Sequence changes in a minibinder against a bacterial HIT domain-containing protein

The target was a HIT domain-containing protein from Bacteria, with the sequence: MSEDCLFCKFIVRDIEPDVVAESELALAFRDINPQAPTHVLVIPKKHVATAAELGEHPGDLAAVVALAAQVAQDEGLGAGYRLVTNTGADAGQSVFHCHFHLLGGRTMAWPPG
The starting minibinder, 67 residues long, had the sequence: SLDVSDAEVEALFQRMARARDAYRAARELGLPIPEGDGNAEAEKIIKMSDDDLRRYVRARLRRRRAQ

Modelled complex:
């Protein structure tokens, strides 16, 4: 676990986020400034910087996606939702612990950015 | 109706206040806060008192109902 990582501190509860759900390998918590009626961050408990790196750990990747799907169901997002992960500065990443934004509860716009 | 109940405000306030308090703790430790297009707004929320955050939440809920 990285001692200079905010999300690692969330995982061990050194800092308490607004937790929505948790599994053996993943944690879900609400974004501070939601951009949709549902805006939840879903993270692996394994500290990897990006989704590409997470992909080298198929069990952890599957756990993140499964927890995101569970939260989507619990939040009533049967009409649809968007799952977004940002890699690197051009995508706006500033916390280098892989995270997926779960966005739902409204019609989502296209283009994505 | 554009009326927003105190119960609706309190429910969203409680959720946002927990997130705000976590990010205040992160700032005390010198940790970066998460990105996204809301980073400027997140900085404002971190500085809000409970009363300010309730006012912010009520205004936000009223704007959504006007749409």
């Amino acid at each position: 676990m990285s001692e200079d990582c905010l999300f690692c501190k969330f995982i061990v509860r050194d800092i308490e986020p607004d937790v929505v759900a948790e599994s053996e390998l993943a944690l879900a918590f609400r974004d501070i400034n939601p951009q949709a009626p549902t805006h939840v961050l879903v993270i692996p408990k394994k500290h990897v910087a990006t989704a590409a790196e997470l992909g080298e750990h198929p069990g952890d990747l599957a756990a993140v996606v499964a927890l995101a799907a569970q939260v989507a169901q619990d939040e009533g997002l049967g009409a649809g939702y968007r799952l977004v992960t940002n890699t690197g500065a051009d995508a706006g990443q500033s916390v280098f612990h892989c995270h997926f934004h779960l966005l739902g509860g409204r019609t989502m716009a296209w283009p994505p950015g | 109706s554009l009326d927003v109940s105190d119960a609706e405000v309190e429910a969203l306030f409680q959720r946002m206040a927990r997130a705000r308090d976590a990010y205040r703790a992160a700032r005390e430790l010198g940790l970066p806060i998460p990105e996204g297009d809301g980073n400027a707004e997140a900085e404002k929320i971190i500085k809000m008192s409970d009363d300010d955050l309730r006012r912010y939440v009520r205004a936000r809920l009223r704007r959504r109902r006007a749409q």
Every structure and every binding outcome described here was computed from a modelled interface, and none was measured.

The first mutant combined Glu35Arg + Gly38Thr, and its predicted binding was about the same as that of the starting design, which remained the incumbent. Glu35 lies in the loop between the binder's first two helices, where its backbone hydrogen-bonded to the target's Ser94. Arg35 kept that bond, which may be why reversing the charge mattered little. At the start of helix 2, Gly38 had only grazed the target's Asn33 and Gln35, and Thr38 made similarly slight contact with Asp31.

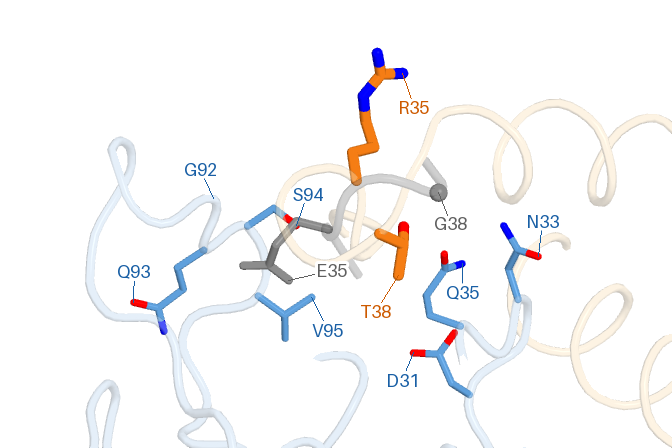
Close-up of Glu35Arg + Gly38Thr near target residues Asp31, Asn33 and Ser94, with the old side chains gray, the new ones orange and the target's residues blue. Here and below, any dashes link polar atoms that lie close in one sampled model; some don't hold up in repeat predictions, and the text doesn't count them.

The second mutant carried Arg15Ile + Ile45Asn. Computed binding went down, and the incumbent stayed. Arg15, on helix 1, had rested against the target's Arg30 despite their like charges, while Ile45, on helix 2, had packed against Ile32 and Asn33 of the target. The mutant could not be placed reliably on the target, so its new contacts cannot be read. Replacing a greasy side chain with a polar one beside Ile32 probably cost packing, but the two swaps were not separated.

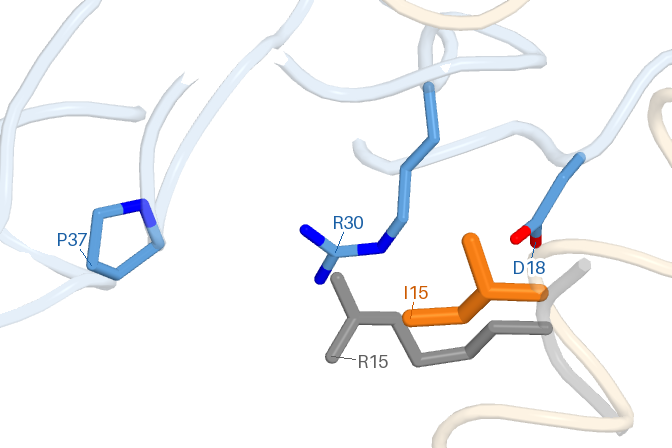
Close-up of Arg15Ile near target residues Asp18, Arg30 and Pro37, with the mutant laid onto the earlier design's pose.

Next came Ala22Arg, a single swap on helix 1. Predicted binding was weaker than the incumbent's, and the swap was dropped. Ala22 had sat against the target's Phe10, and with arginine there the model gave no dependable placement of the binder. The likely reason is size and charge: a long, charged side chain is a poor substitute for a small, nonpolar one beside an aromatic ring.

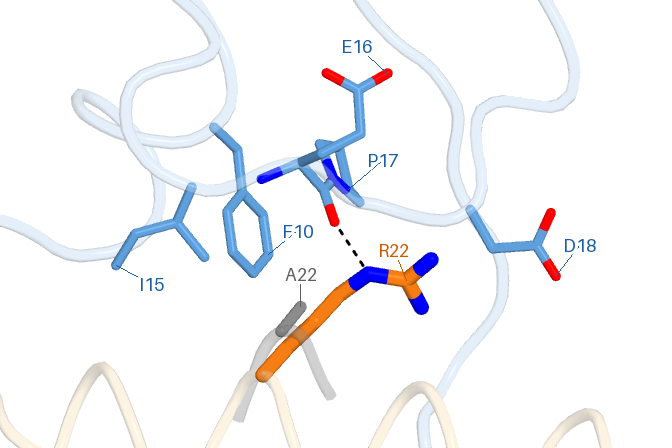
Close-up of Ala22Arg near target residues Phe10, Ile15, Glu16, Pro17 and Asp18.

The fourth mutant joined Arg18Phe + Glu41Arg, and computed binding was essentially unchanged, so neither swap was carried forward. On helix 1, Arg18 had formed a salt bridge with the target's Asp18. Phe18 gave up that charge pairing but lay against both Pro17 and Asp18, and the added nonpolar contact may have made up for the loss. On helix 2, Glu41 had packed against the target's Asn33, which Arg41 only brushed.

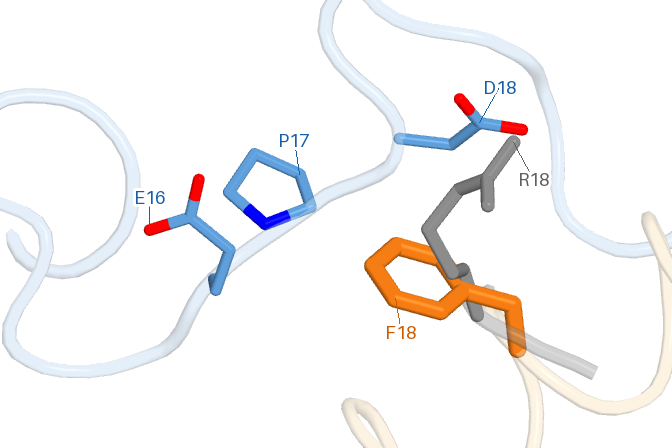
Close-up of Arg18Phe near target residues Glu16, Pro17 and Asp18.

Ile33Met was then tried alone in the loop after helix 1. It left predicted binding about level with the incumbent, which was retained. Ile33 had made light contact with the target's Ser94 and Val95, whereas the backbone of Met33 hydrogen-bonded to Ser94. The neighbouring Glu35 also gained hydrogen bonds to Asn86, His99 and His101 of the target. The contacts do not explain why these additions brought no predicted gain.

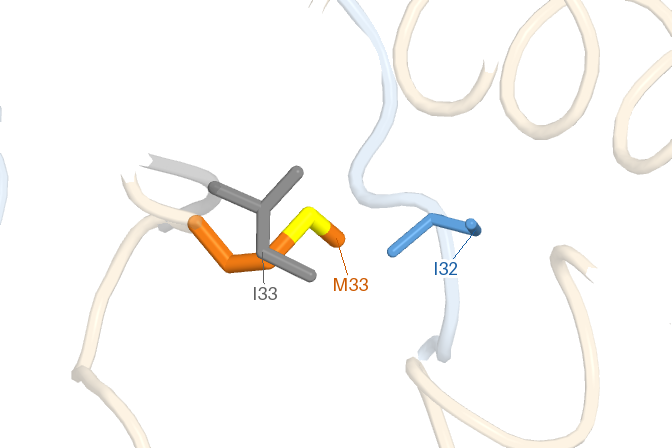
Close-up of Ile33Met near target residue Ile32.

One position earlier in the same loop, the sixth mutant tested Pro32Arg. Computed binding again stayed about the same, and the incumbent was unchanged. Pro32 had only grazed the target's Leu6, and Arg32 touched Leu6, Ser94 and Phe96 just as lightly. Elsewhere, the backbone of Gly36 gained a hydrogen bond to Ser94 and Asp37 came to rest on His99, while Ala25 lost its packing against Ile15. A side chain with so little hold on the target would be expected to have a small effect.

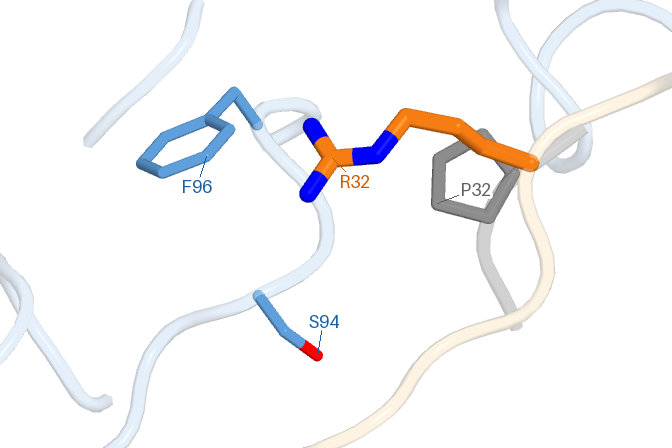
Close-up of Pro32Arg near target residues Ser94 and Phe96.

The seventh mutant had one swap, Arg64Trp, near the end of helix 3. Predicted binding was far stronger, and this mutant became the incumbent. Arg64 had made no steady contact with the target. Trp64 packed across Pro34, Gln35, Ala36, Pro37 and Arg106, and its side chain hydrogen-bonded to the backbone of Gln35. Ala25 lost its contact with Ile15. The large gain probably reflects the broad aromatic surface of tryptophan, which suits a patch rich in proline.

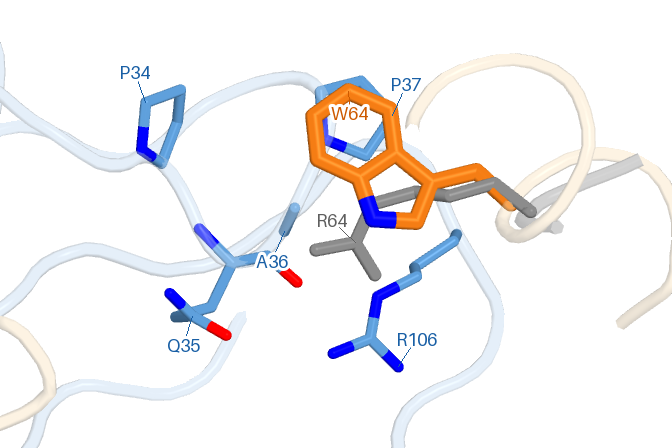
Close-up of Arg64Trp near target residues Pro34, Gln35, Ala36, Pro37 and Arg106, with the old binder laid onto the new pose.

With Trp64 in place, Arg60Lys was introduced one helical turn earlier on helix 3. Computed binding went up, and the lysine was carried forward. Arg60 had hydrogen-bonded through its side chain to the target's Asn33 and to the backbone of Pro34, and Lys60 made both bonds as well. The listed contacts therefore do not account for the improvement. They show only that the shorter positive side chain could do the same work.

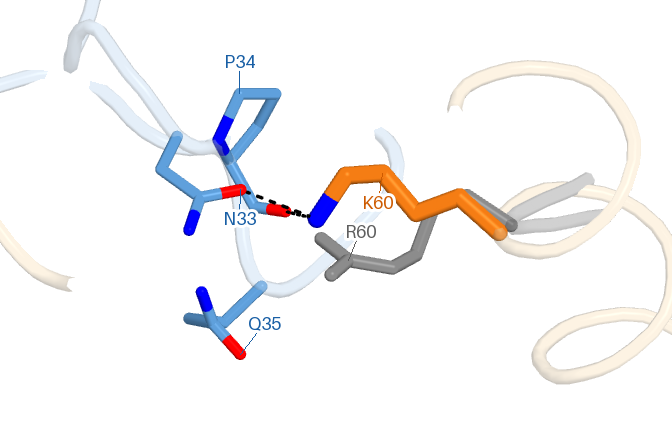
Close-up of Arg60Lys near target residues Asn33, Pro34 and Gln35.

The ninth mutant put an acidic residue into the loop before helix 2, through Gly36Asp. Its predicted binding was weaker, and the incumbent with Trp64 and Lys60 stood. The backbone of residue 36 bonded to the target's Ser94 both before and after the swap. The losses lay nearby: Asp37 no longer packed against Gln93, and the backbone of Ala40 lost a hydrogen bond to Asn33. Glycine is unusually flexible, so a bulkier residue may have disturbed the loop around it.

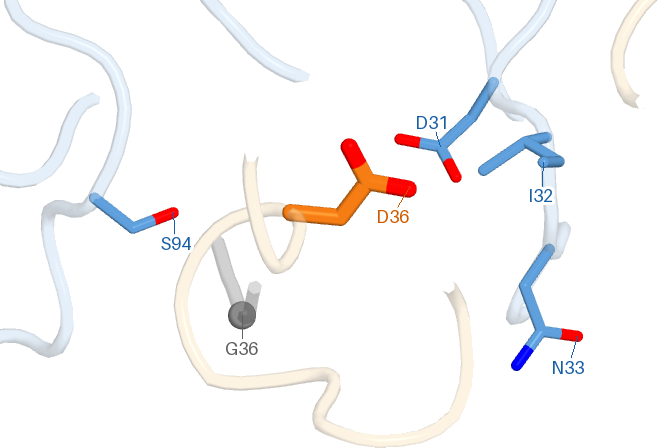
Close-up of Gly36Asp near target residues Asp31, Ile32, Asn33 and Ser94.

Position 32 was revisited with Pro32Ile, and computed binding went down, leaving the incumbent as it was. Pro32 now made slight contact with the target's Asp4, and Ile32 of the binder made no steady contact at all. So small a change at the interface does not explain the result. Proline is the more rigid residue, and losing that stiffness in the loop is one possible cause.

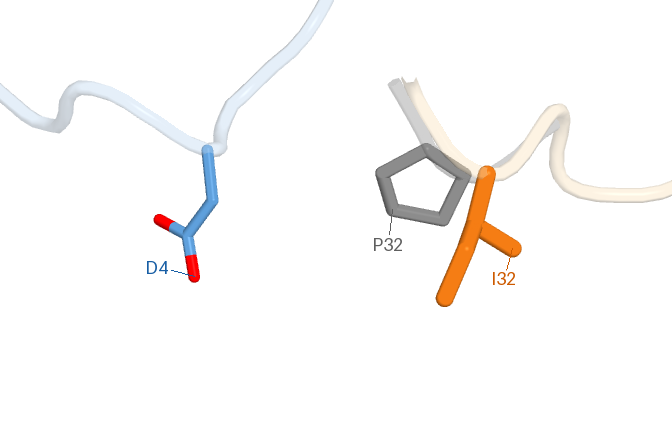
Close-up of Pro32Ile near target residue Asp4.

The eleventh mutant changed the binder's last residue, Gln67Glu. Predicted binding was weaker than the incumbent's, so glutamine was kept. Gln67 had hydrogen-bonded to the target's Arg106 and packed against it, whereas Glu67 formed a salt bridge with the same arginine. Tyr23, far off on helix 1, lost its packing against Phe10. Pairing opposite charges would ordinarily be expected to help, so the contacts at position 67 leave the outcome unexplained.

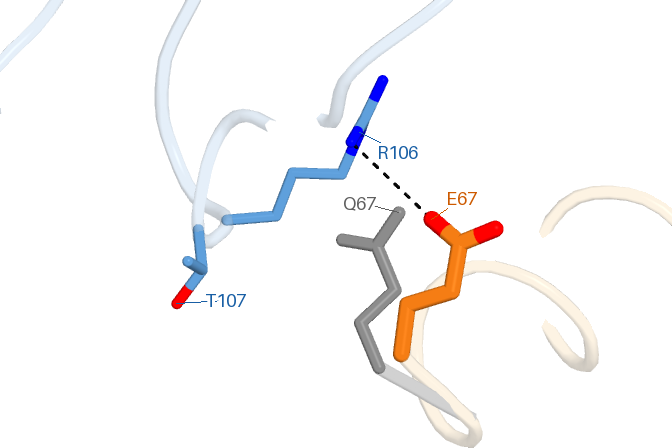
Close-up of Gln67Glu near target residues Arg106 and Thr107.

Arg18Tyr + Trp64Gln followed as a pair. Computed binding fell a long way, and both swaps were discarded. Tyr18 lost the salt bridge to the target's Asp18 but lay against Pro17 and Asp18. Gln64 only skimmed Pro34, Gln35 and Ala36, where Trp64 had packed broadly and bonded to the backbone of Gln35. Gln67 also lost its hydrogen bond to Arg106, though Met16 gained packing on Asn33 and the backbones of Asp37 and Gly92 became bonded. The loss of the large aromatic surface is the likelier cause, although the pair was not split.

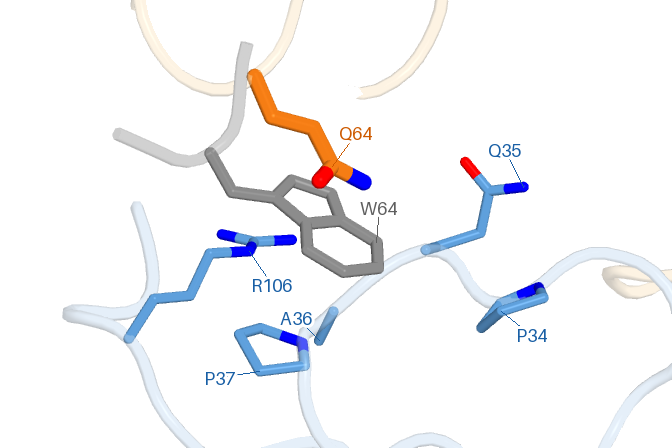
Close-up of Trp64Gln near target residues Pro34, Gln35, Ala36, Pro37 and Arg106.

On helix 1, the next mutant tested Tyr23Leu, and its predicted binding was weaker; the incumbent again held. Tyr23 had packed against Leu6, Phe10 and Ile32 of the target, and Leu23 reached only Ile32. The backbone bond from Ala40 to Asn33 and the bond from Trp64 to the backbone of Gln35 were lost too. Leucine is greasy but smaller and not aromatic, so it probably could not cover the same nonpolar surface.

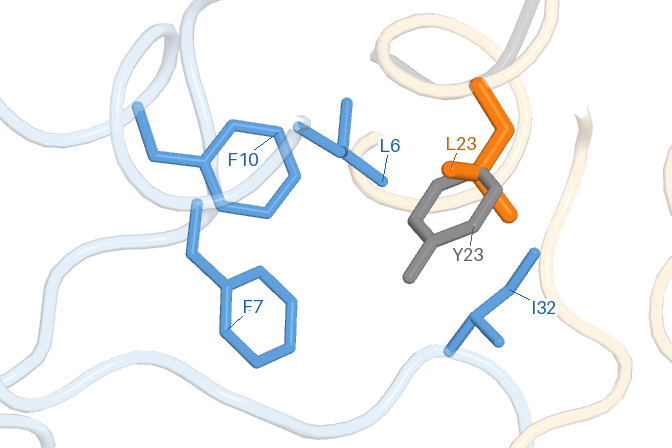
Close-up of Tyr23Leu near target residues Leu6, Phe7, Phe10 and Ile32.

The fourteenth mutant paired Asp21Pro + Tyr56Phe. Computed binding went up, and both swaps entered the incumbent. Residue 21, on helix 1, made no steady target contact in either form. On helix 3, Tyr56 had hydrogen-bonded to and packed against Asn33, which Phe56 only brushed. Elsewhere, Arg15 gained a bond to the backbone of Pro37, Arg20 packed on Ile32, and Ala22 packed on Phe10. Against this, Ala19 lost Ile32, Leu29 lost Ile15, and Asp37 lost its bond to Asn86. The gain may come from these wider shifts, but it cannot be assigned to either swap.

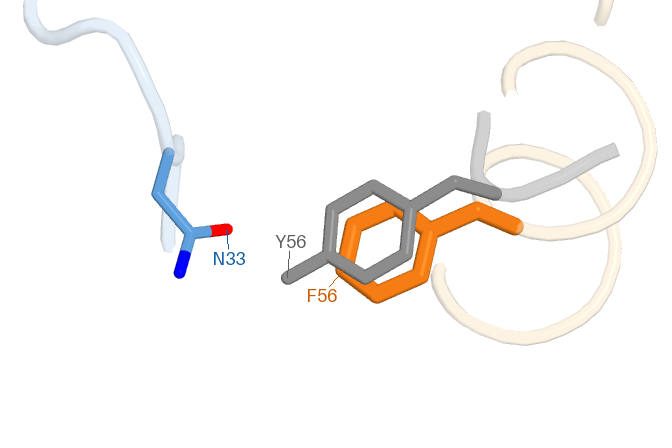
Close-up of Tyr56Phe near target residue Asn33.

Gly36Asp was then repeated in the new incumbent, which now also carried Pro21 and Phe56. This time predicted binding was about the same, and glycine was retained. The backbone of Gly36 had bonded to Ser94. Asp36 instead formed hydrogen bonds to the target's Asn86 and His101 and lay against His101. The new polar contacts perhaps did no more than offset the lost backbone bond.

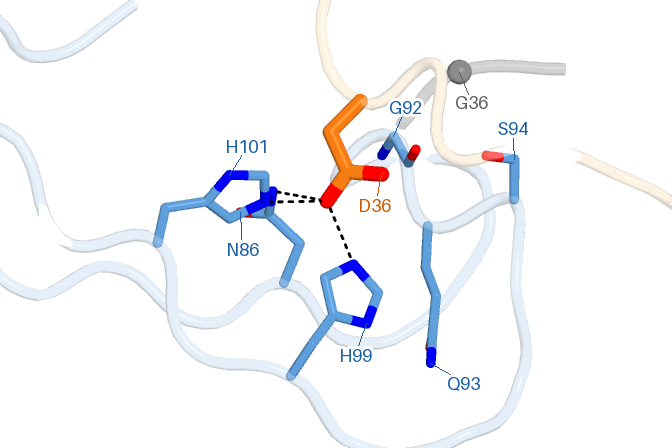
Close-up of Gly36Asp near target residues Asn86, Gly92, Gln93, Ser94, His99 and His101, with the old binder laid onto the new pose.

The sixteenth mutant combined Arg15Lys + Arg27Tyr, both on helix 1. Predicted binding was stronger, and both swaps were carried forward. Lys15 kept its predecessor's place beside Arg30 and its bond to the backbone of Pro37, and added a salt bridge with the target's Glu75. Residue 27 made no steady target contact as arginine or tyrosine. Leu12 gained packing on Pro34, Arg18 moved close to the like-charged Arg30, and Trp64 lost its bond to the backbone of Gln35. The new salt bridge may have helped, but the swaps were not tested apart.

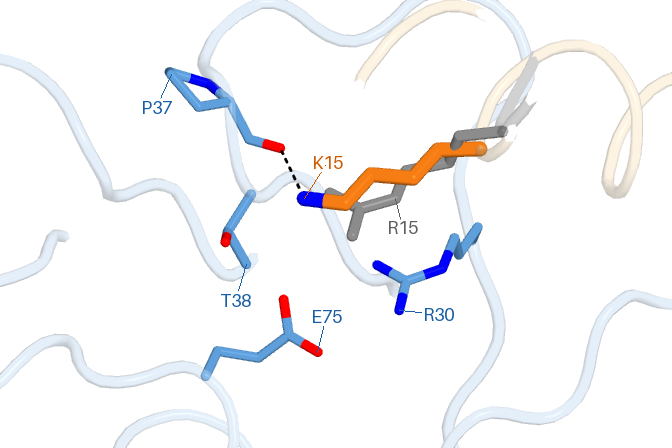
Close-up of Arg15Lys near target residues Arg30, Pro37, Thr38 and Glu75.

This last mutant was the best of the series, with predicted binding far stronger than that of the starting design. It differed from the start by Arg15Lys, Asp21Pro, Arg27Tyr, Tyr56Phe, Arg60Lys and Arg64Trp, and its sequence was: SLDVSDAEVEALFQKMARARPAYRAAYELGLPIPEGDGNAEAEKIIKMSDDDLRRFVRAKLRRWRAQ

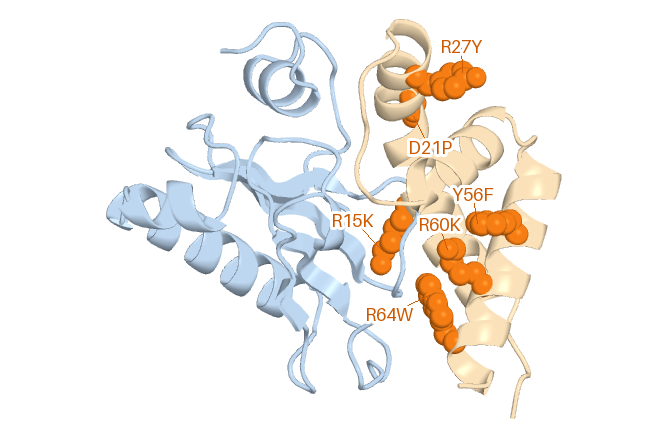
The whole final complex, with the target pale blue, the binder pale orange and the side chains that differ from the start shown as orange spheres.

Taken together, the predictions favor a binder that puts a large aromatic side chain at position 64, against the target's Pro34 to Pro37 and Arg106. Tryptophan there brought the one large gain, and the mutant that replaced it with glutamine, alongside a second swap, fell far back. At position 60 they favor a positive side chain that bonds to Asn33 and the backbone of Pro34, with lysine ahead of arginine. On helix 1, they favor a small residue at 22 and tyrosine at 23, facing the nonpolar surface around Phe10; a long charge at 22 or a smaller leucine at 23 is best avoided. Lysine at 15 looks promising near Glu75, and phenylalanine at 56 is acceptable beside Asn33, but each arrived with another swap. The weak result with isoleucine at 15 is equally shared with asparagine at 45.

In the loop, residue 35 can hold Ser94 through its backbone with either charge on its side chain. Glycine is the safer choice at 36, since aspartate never helped, and proline at 32 was matched by arginine but not by isoleucine. Glutamine is preferred over glutamate at 67, even though glutamate can pair with Arg106. Position 18 seems tolerant: phenylalanine kept pace with the salt-bridging arginine, though only alongside a change at 41. More generally, an added polar contact was no guarantee of stronger predicted binding, while losing broad nonpolar packing tended to go with weaker predictions.